A tyrosine flanked by arginines marks this site on the target, an ABM domain-containing protein, where helices lie beside a strand. The binder is a 126-residue nanobody. Every structure and binding outcome here is computed rather than measured.

Target sequence: MMAAPAAITVVARWQALPGRTADVLVLAAALRRQSLAEPGCLGYEVFREVDDPATILLLERYRDPVAVEAHRASPHYRELLVERILPLLAQRQVELLRA

Starting binder: EVQLVESGGGLVQPGGSLRLSCAASGFTSDDYEDYWVRQAPGKGLEWVATIIGIRGYIYYVDSVKGRFTISRDNAKKSLYLQMNSLRAEDTAVYYCARLDYYDSSSGNPDDGGTYRGQGTLVTVSS

Numbering is sequential along each chain, not by an antibody scheme, and residues are the binder's unless marked as the target's. Each variant is compared with the parent sequence, the best design so far.

## Variant 1

Q: Do E33M, Y57I and Y102I bring about stronger predicted binding than that of the parent sequence?

A: No, predicted binding weakens. In the parent, CDR1's E33 hydrogen-bonds to target Y77 and forms a salt bridge with target R92, CDR2's Y57 rests against target A73, and CDR3's Y102 pairs its backbone with target V94 and L96. Methionine cannot form that bridge, a plausible cost, but the variant cannot be placed reliably.

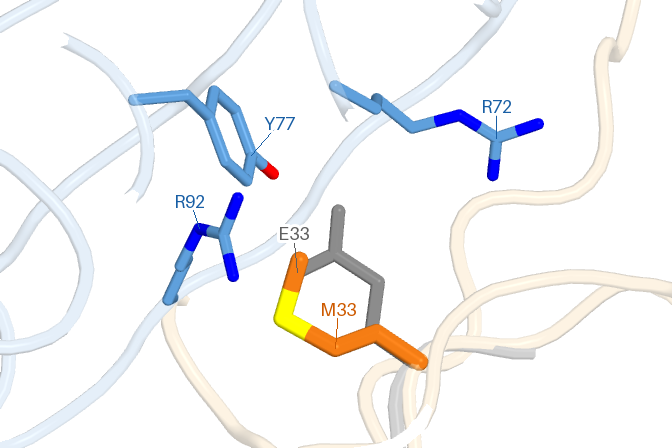
E33M laid onto the parent's pose, with the old side chain gray, the new one orange, and target R72, Y77 and R92 blue. Dashes in these pictures mark polar contacts in a single prediction; only those that persist from model to model count as bonds in the text.

## Variant 2

Q: Is it true that D31L, L99F and G112R would leave predicted binding unaffected?

A: No, predicted binding would drop sharply. D31L removes a salt bridge to target R72, while the other substitutions add bulk beside target V94. Lost charge and crowding are both possible causes; no dependable structure emerges.

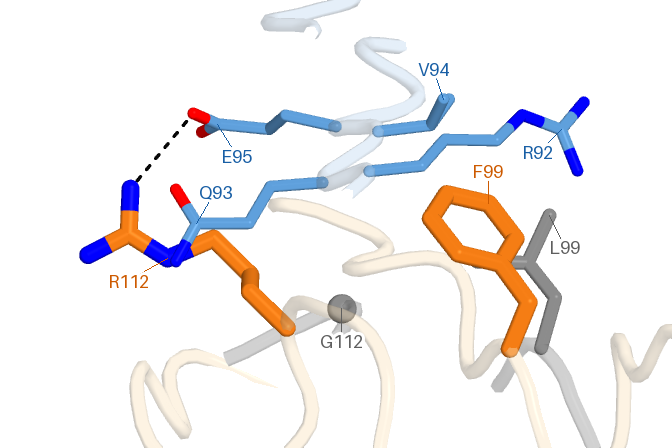
L99F and G112R with target R92, Q93, V94 and E95.

## Variant 3

Q: Will Y57N, Y102P and P109R let the binder engage the target more strongly?

A: Yes, more strongly, by prediction. Unlike the old proline, R109 reaches target L97 and forms a salt bridge with target E95. P102, lacking an amide hydrogen, trades backbone pairing for nonpolar contact with target V94 and L96, while N57 only grazes target A73. No substitution can be credited alone, and all carry forward.

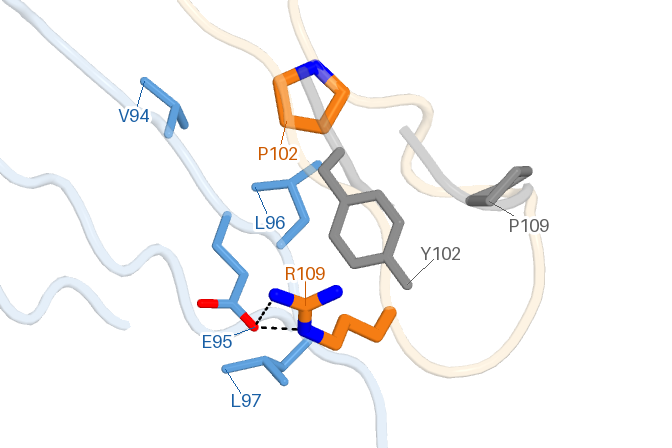
Y102P and P109R with target V94, E95, L96 and L97.

## Variant 4

Q: Could you tell me whether the P102I, G112S, T114D variant loses or gains predicted affinity?

A: It loses predicted affinity. I102 restores backbone pairing with target V94 and L96, and D114 retains the backbone bond to target R92, but S112 loses glycine's bond to target V94. Restored pairing evidently does not guarantee improvement. The parent stays.

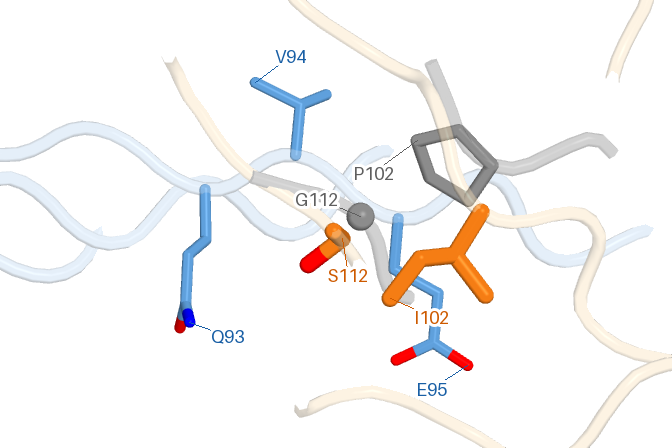
P102I and G112S with target Q93, V94 and E95, the parent laid onto the new pose.

## Variant 5

Q: Do L99F and P102I weaken the interaction between binder and target?

A: Yes, they weaken the modelled interaction. The larger F99 reaches target R92 and Q93 as well as V94, and I102 again pairs with the strand. However, the binder shifts, losing E33's salt bridge to target R72 and contacts with target V82 and P87, which may outweigh the gains.

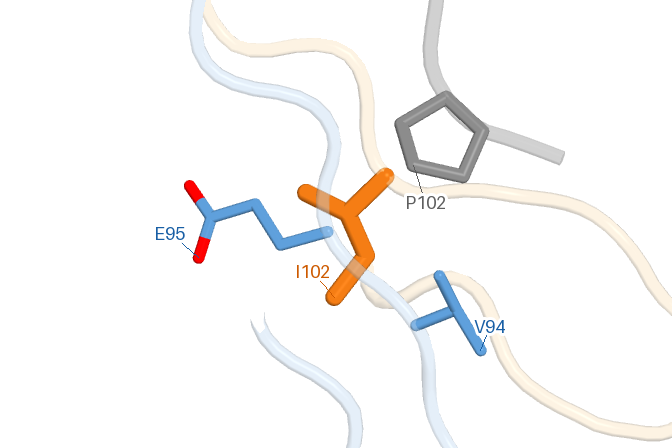
P102I with target V94 and E95, the parent laid onto the new pose.

## Variant 6

Q: Is the D31Y, L99M variant expected to keep, gain or lose binding?

A: It is expected to lose binding heavily. The parent's D31 lies near the like-charged target E69 but pairs with target R72, and L99 contacts target V94. Tyrosine gives up the attraction along with the repulsion, and methionine may fit less snugly, though the new pose is too uncertain to tell.

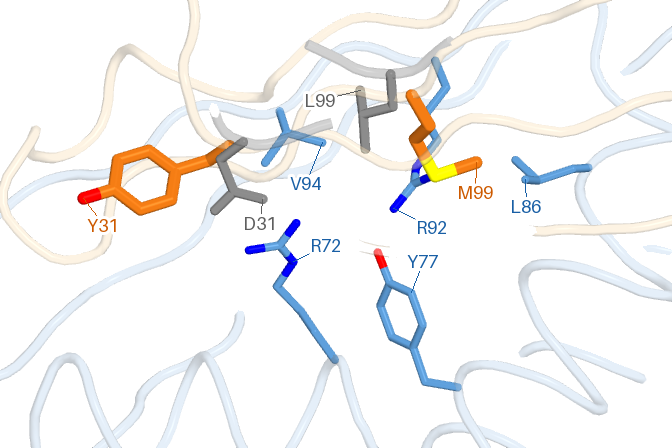
L99M and D31Y laid onto the parent's pose, with target R72, Y77, L86, R92 and V94.

## Variant 7

Q: Do Y35I, R109N and G112W bring about stronger binding than the parent's?

A: No, predicted binding weakens greatly, and no trustworthy pose remains. Y35I removes a ring resting on target L86, R109N removes the charge paired with target E95, and tryptophan may crowd the backbone bond between G112 and target V94. Any of these could contribute.

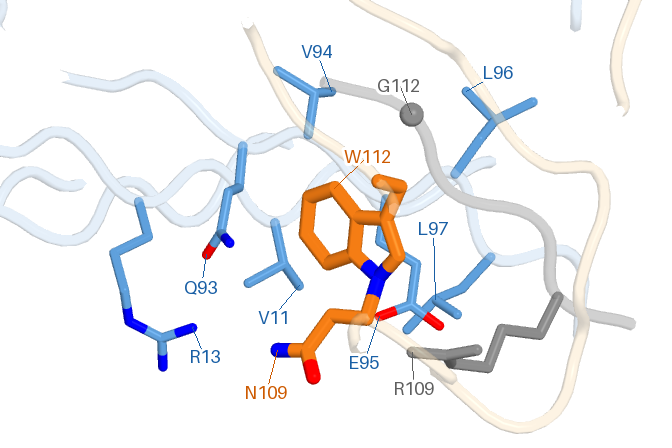
G112W and R109N with target V11, R13 and Q93 through L97.

## Variant 8

Q: Is it true that E33M and L99D would leave binding unaffected?

A: No, computed binding would drop steeply. Methionine cannot replace E33's salt bridges to target R72 and R92, and aspartate puts a charge where leucine meets the nonpolar target V94. Both look mismatched, although the variant's placement is unresolved.

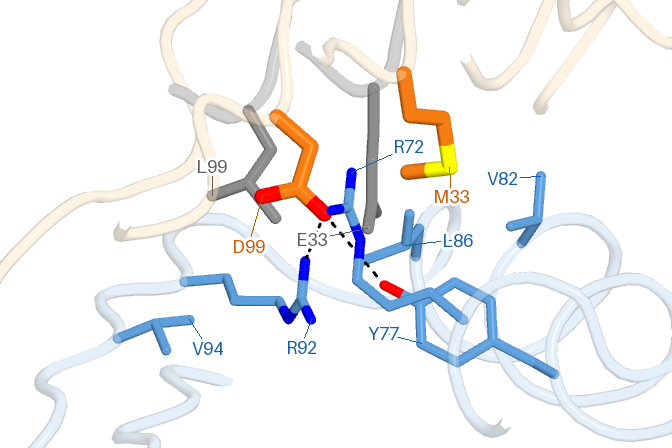
E33M and L99D with target R72, Y77, V82, L86, R92 and V94.

## Variant 9

Q: Will N108G let the binder engage the target more strongly?

A: No, about as strongly in the prediction. N108's backbone bond to target R98 gives way to glancing contact, suggesting that this bond matters little here. The parent keeps N108.

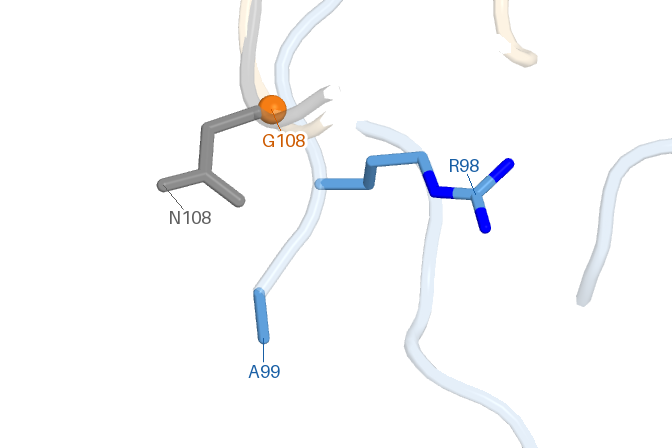
N108G with target R98 and A99.

## Variant 10

Q: Could you tell me whether the D103Q, R109Q variant loses or gains affinity?

A: Neither gain nor loss is predicted. Position 103 gives up only a faint contact with target L96, but Q109 loses the salt bridge to target E95. That bridge may therefore be dispensable, unless D103Q compensates. Neither substitution is kept.

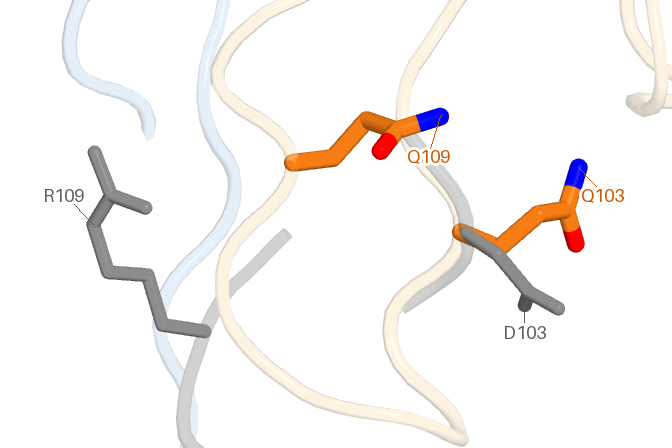
R109Q and D103Q, the parent laid onto the new pose, with no target residue close enough to draw.

## Variant 11

Q: Do D110G and G113A weaken the interaction?

A: No, the modelled interaction tightens. G110 loses aspartate's backbone bond to target L96, A113 skims target R92 and Q93 as glycine does, and D111 gains a backbone bond to target Q93. These contacts do not clearly explain the gain; less negative charge near target E95 might help. Both substitutions carry forward.

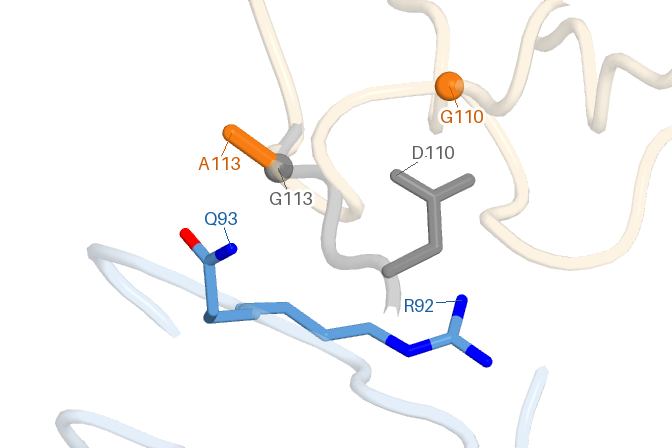
D110G and G113A with target R92 and Q93, the parent laid onto the new pose.

## Variant 12

Q: Is the P102K, D103S, G112S variant expected to keep, gain or lose binding?

A: A large loss is expected. K102 abandons proline's contacts with target V94, E95 and L96, and S103 loses a salt bridge to target R98. S112 still hydrogen-bonds to the backbone of target V94, so the other substitutions seem likelier causes.

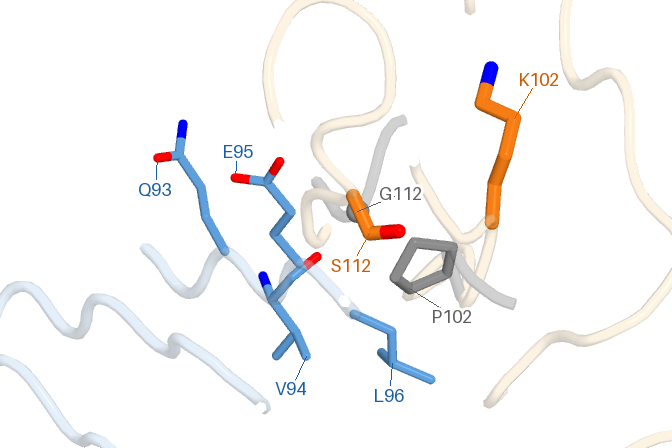
P102K and G112S with target Q93, V94, E95 and L96.

## Variant 13

Q: Does E33P bring about stronger binding than the parent's?

A: No, predicted binding weakens drastically, leaving no reliable pose. Proline removes the carboxylate linking target R72, Y77 and R92. This lone substitution shows that position 33 matters, though proline may also distort the backbone.

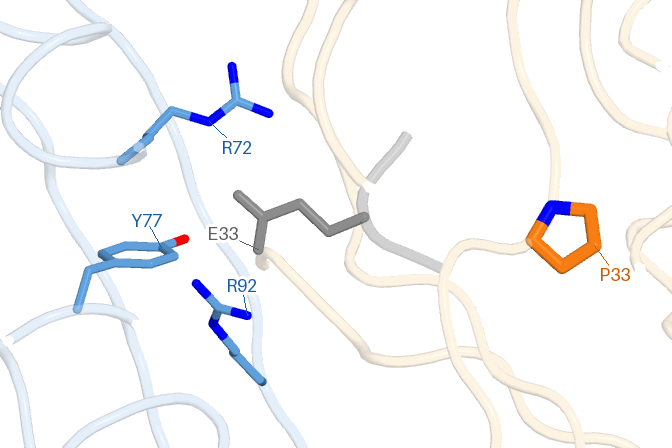
E33P laid onto the parent's pose, with target R72, Y77 and R92.

## Variant 14

Q: Is it true that T50L and Y101H would leave binding unaffected?

A: No, predicted binding would drop markedly. L50 loses threonine's contact with target V82. H101 stays against target R72 and L96 but no longer reaches target V94. The smaller, more polar ring probably covers this patch less well, though its effect is not isolated.

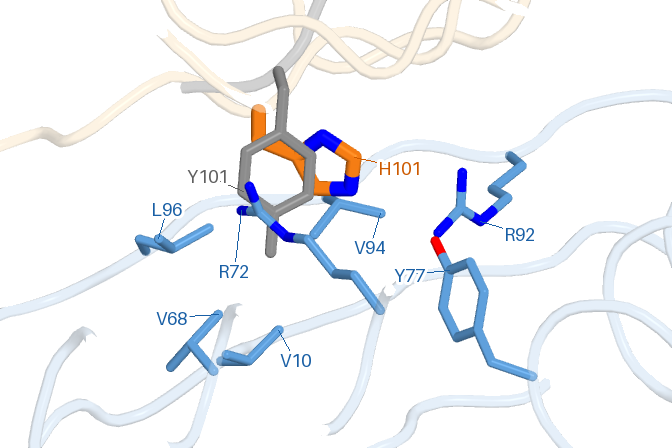
Y101H with target V10, V68, R72, Y77, R92, V94 and L96.

## Variant 15

Q: Will S104L let the binder engage the target more strongly?

A: Yes, more strongly in the model. Serine has no consistent partner, whereas leucine lies against target L96 and R98 and makes a backbone hydrogen bond to the latter. Its nonpolar side chain plausibly suits both the target leucine and the arginine's aliphatic stem. Y101 also regains contact with target V68. S104L carries forward.

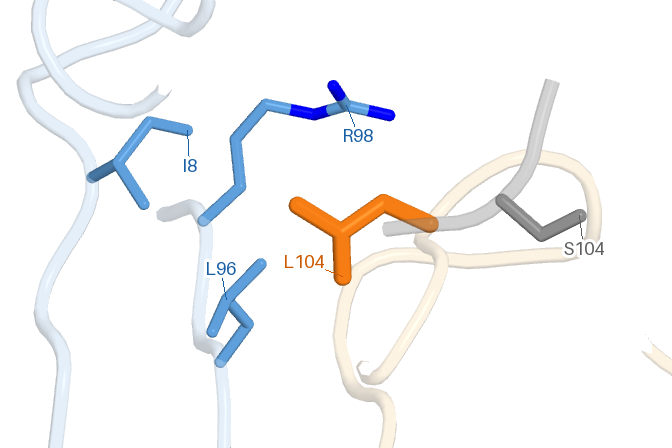
S104L with target I8, L96 and R98, the parent laid onto the new pose.

## Variant 16

Q: Could you tell me whether the D31S, L104D variant loses or gains affinity?

A: It loses much predicted affinity. S31 cannot keep the salt bridge to target R72, and D104 loses leucine's contacts with target L96 and R98. Aspartate forms no bridge to that arginine, consistent with a preference for nonpolar contact there.

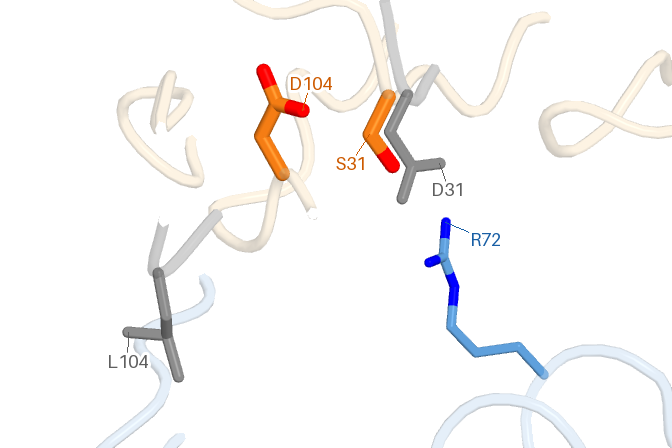
L104D and D31S with target R72, the parent laid onto the new pose.

## Variant 17

Q: Do E33Q and P102L weaken the interaction?

A: Yes, they greatly weaken the computed interaction. Q33 hydrogen-bonds to target Y77 and R92 but, being neutral, forms no salt bridges. L102 restores backbone pairing with target V94 and L96, while L104 slips off target L96. Charge at position 33 probably matters beyond shape, although P102L may share the blame.

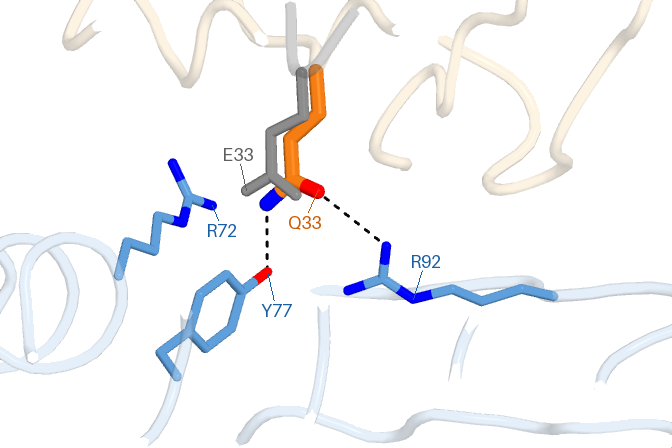
E33Q with target R72, Y77 and R92.

## Variant 18

Q: Is the E33H, G112Y variant expected to keep, gain or lose binding?

A: A severe loss is expected, and the pose is uncertain. Histidine offers target R72 and R92 no negative charge, and tyrosine may be too bulky where G112 pairs with target V94.

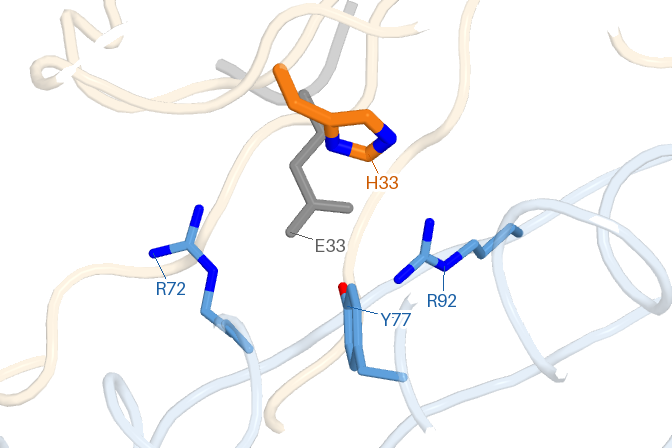
E33H laid onto the parent's pose, with target R72, Y77 and R92.

## Variant 19

Q: Do S29F and G112S bring about stronger binding than the parent's?

A: Yes, stronger binding is predicted. Position 29 has no lasting target contact before or after, and S112 preserves the backbone bond to target V94. D111 now rests against target E95 without their charges lying close, which may help, but the substituted residues' own contacts do not explain the gain. Both substitutions are kept.

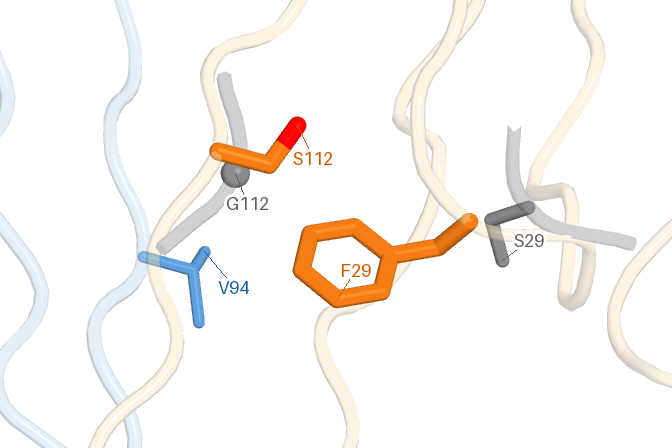
G112S and S29F with target V94.

## What the target wants

Variant 19 is the best design overall, with predicted binding far stronger than the start's and a confidently modelled interface. It carries S29F, Y57N, Y102P, S104L, P109R, D110G, G112S and G113A.

Final binder: EVQLVESGGGLVQPGGSLRLSCAASGFTFDDYEDYWVRQAPGKGLEWVATIIGIRGNIYYVDSVKGRFTISRDNAKKSLYLQMNSLRAEDTAVYYCARLDYPDLSSGNRGDSATYRGQGTLVTVSS

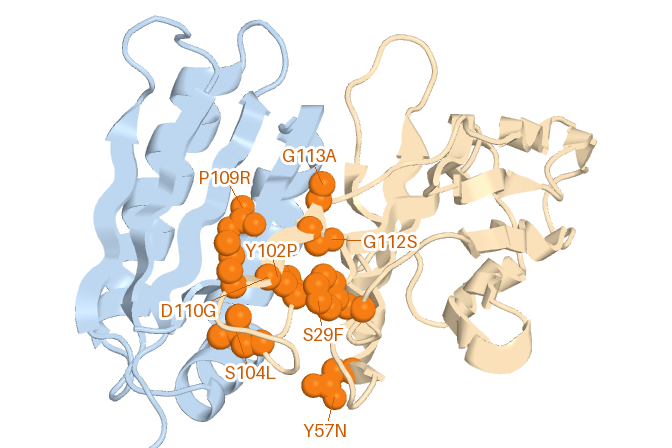
The whole final complex, with the target pale blue, the binder pale orange and side chains that differ from the start as orange spheres.

The predictions favor acidic residues in CDR1: glutamate at 33 to link target R72, Y77 and R92, and aspartate at 31 for target R72. Along the target's helices, Y35, L45, W47, T50 and Y59 supply largely aromatic and nonpolar cover for target R78, V82, E83, L86 and P87.

In CDR3, they favor nonpolar or aromatic side chains over target V94 and L96, namely L99, Y101, P102 and L104; only the gain from L104 is isolated. The backbones of N108, G110, S112 and T114 pair with the target strand in the final model, and position 112 appears to need a small residue. R109 complements target E95, though a variant with glutamine there fares about equally.

The predictions disfavor variants that remove the acid at 31 or 33, replace L99, Y101 or P102, put aspartate at 104, or place a bulky residue at 112. Most of these warnings come from combined substitutions, so the share owed to each position remains an inference.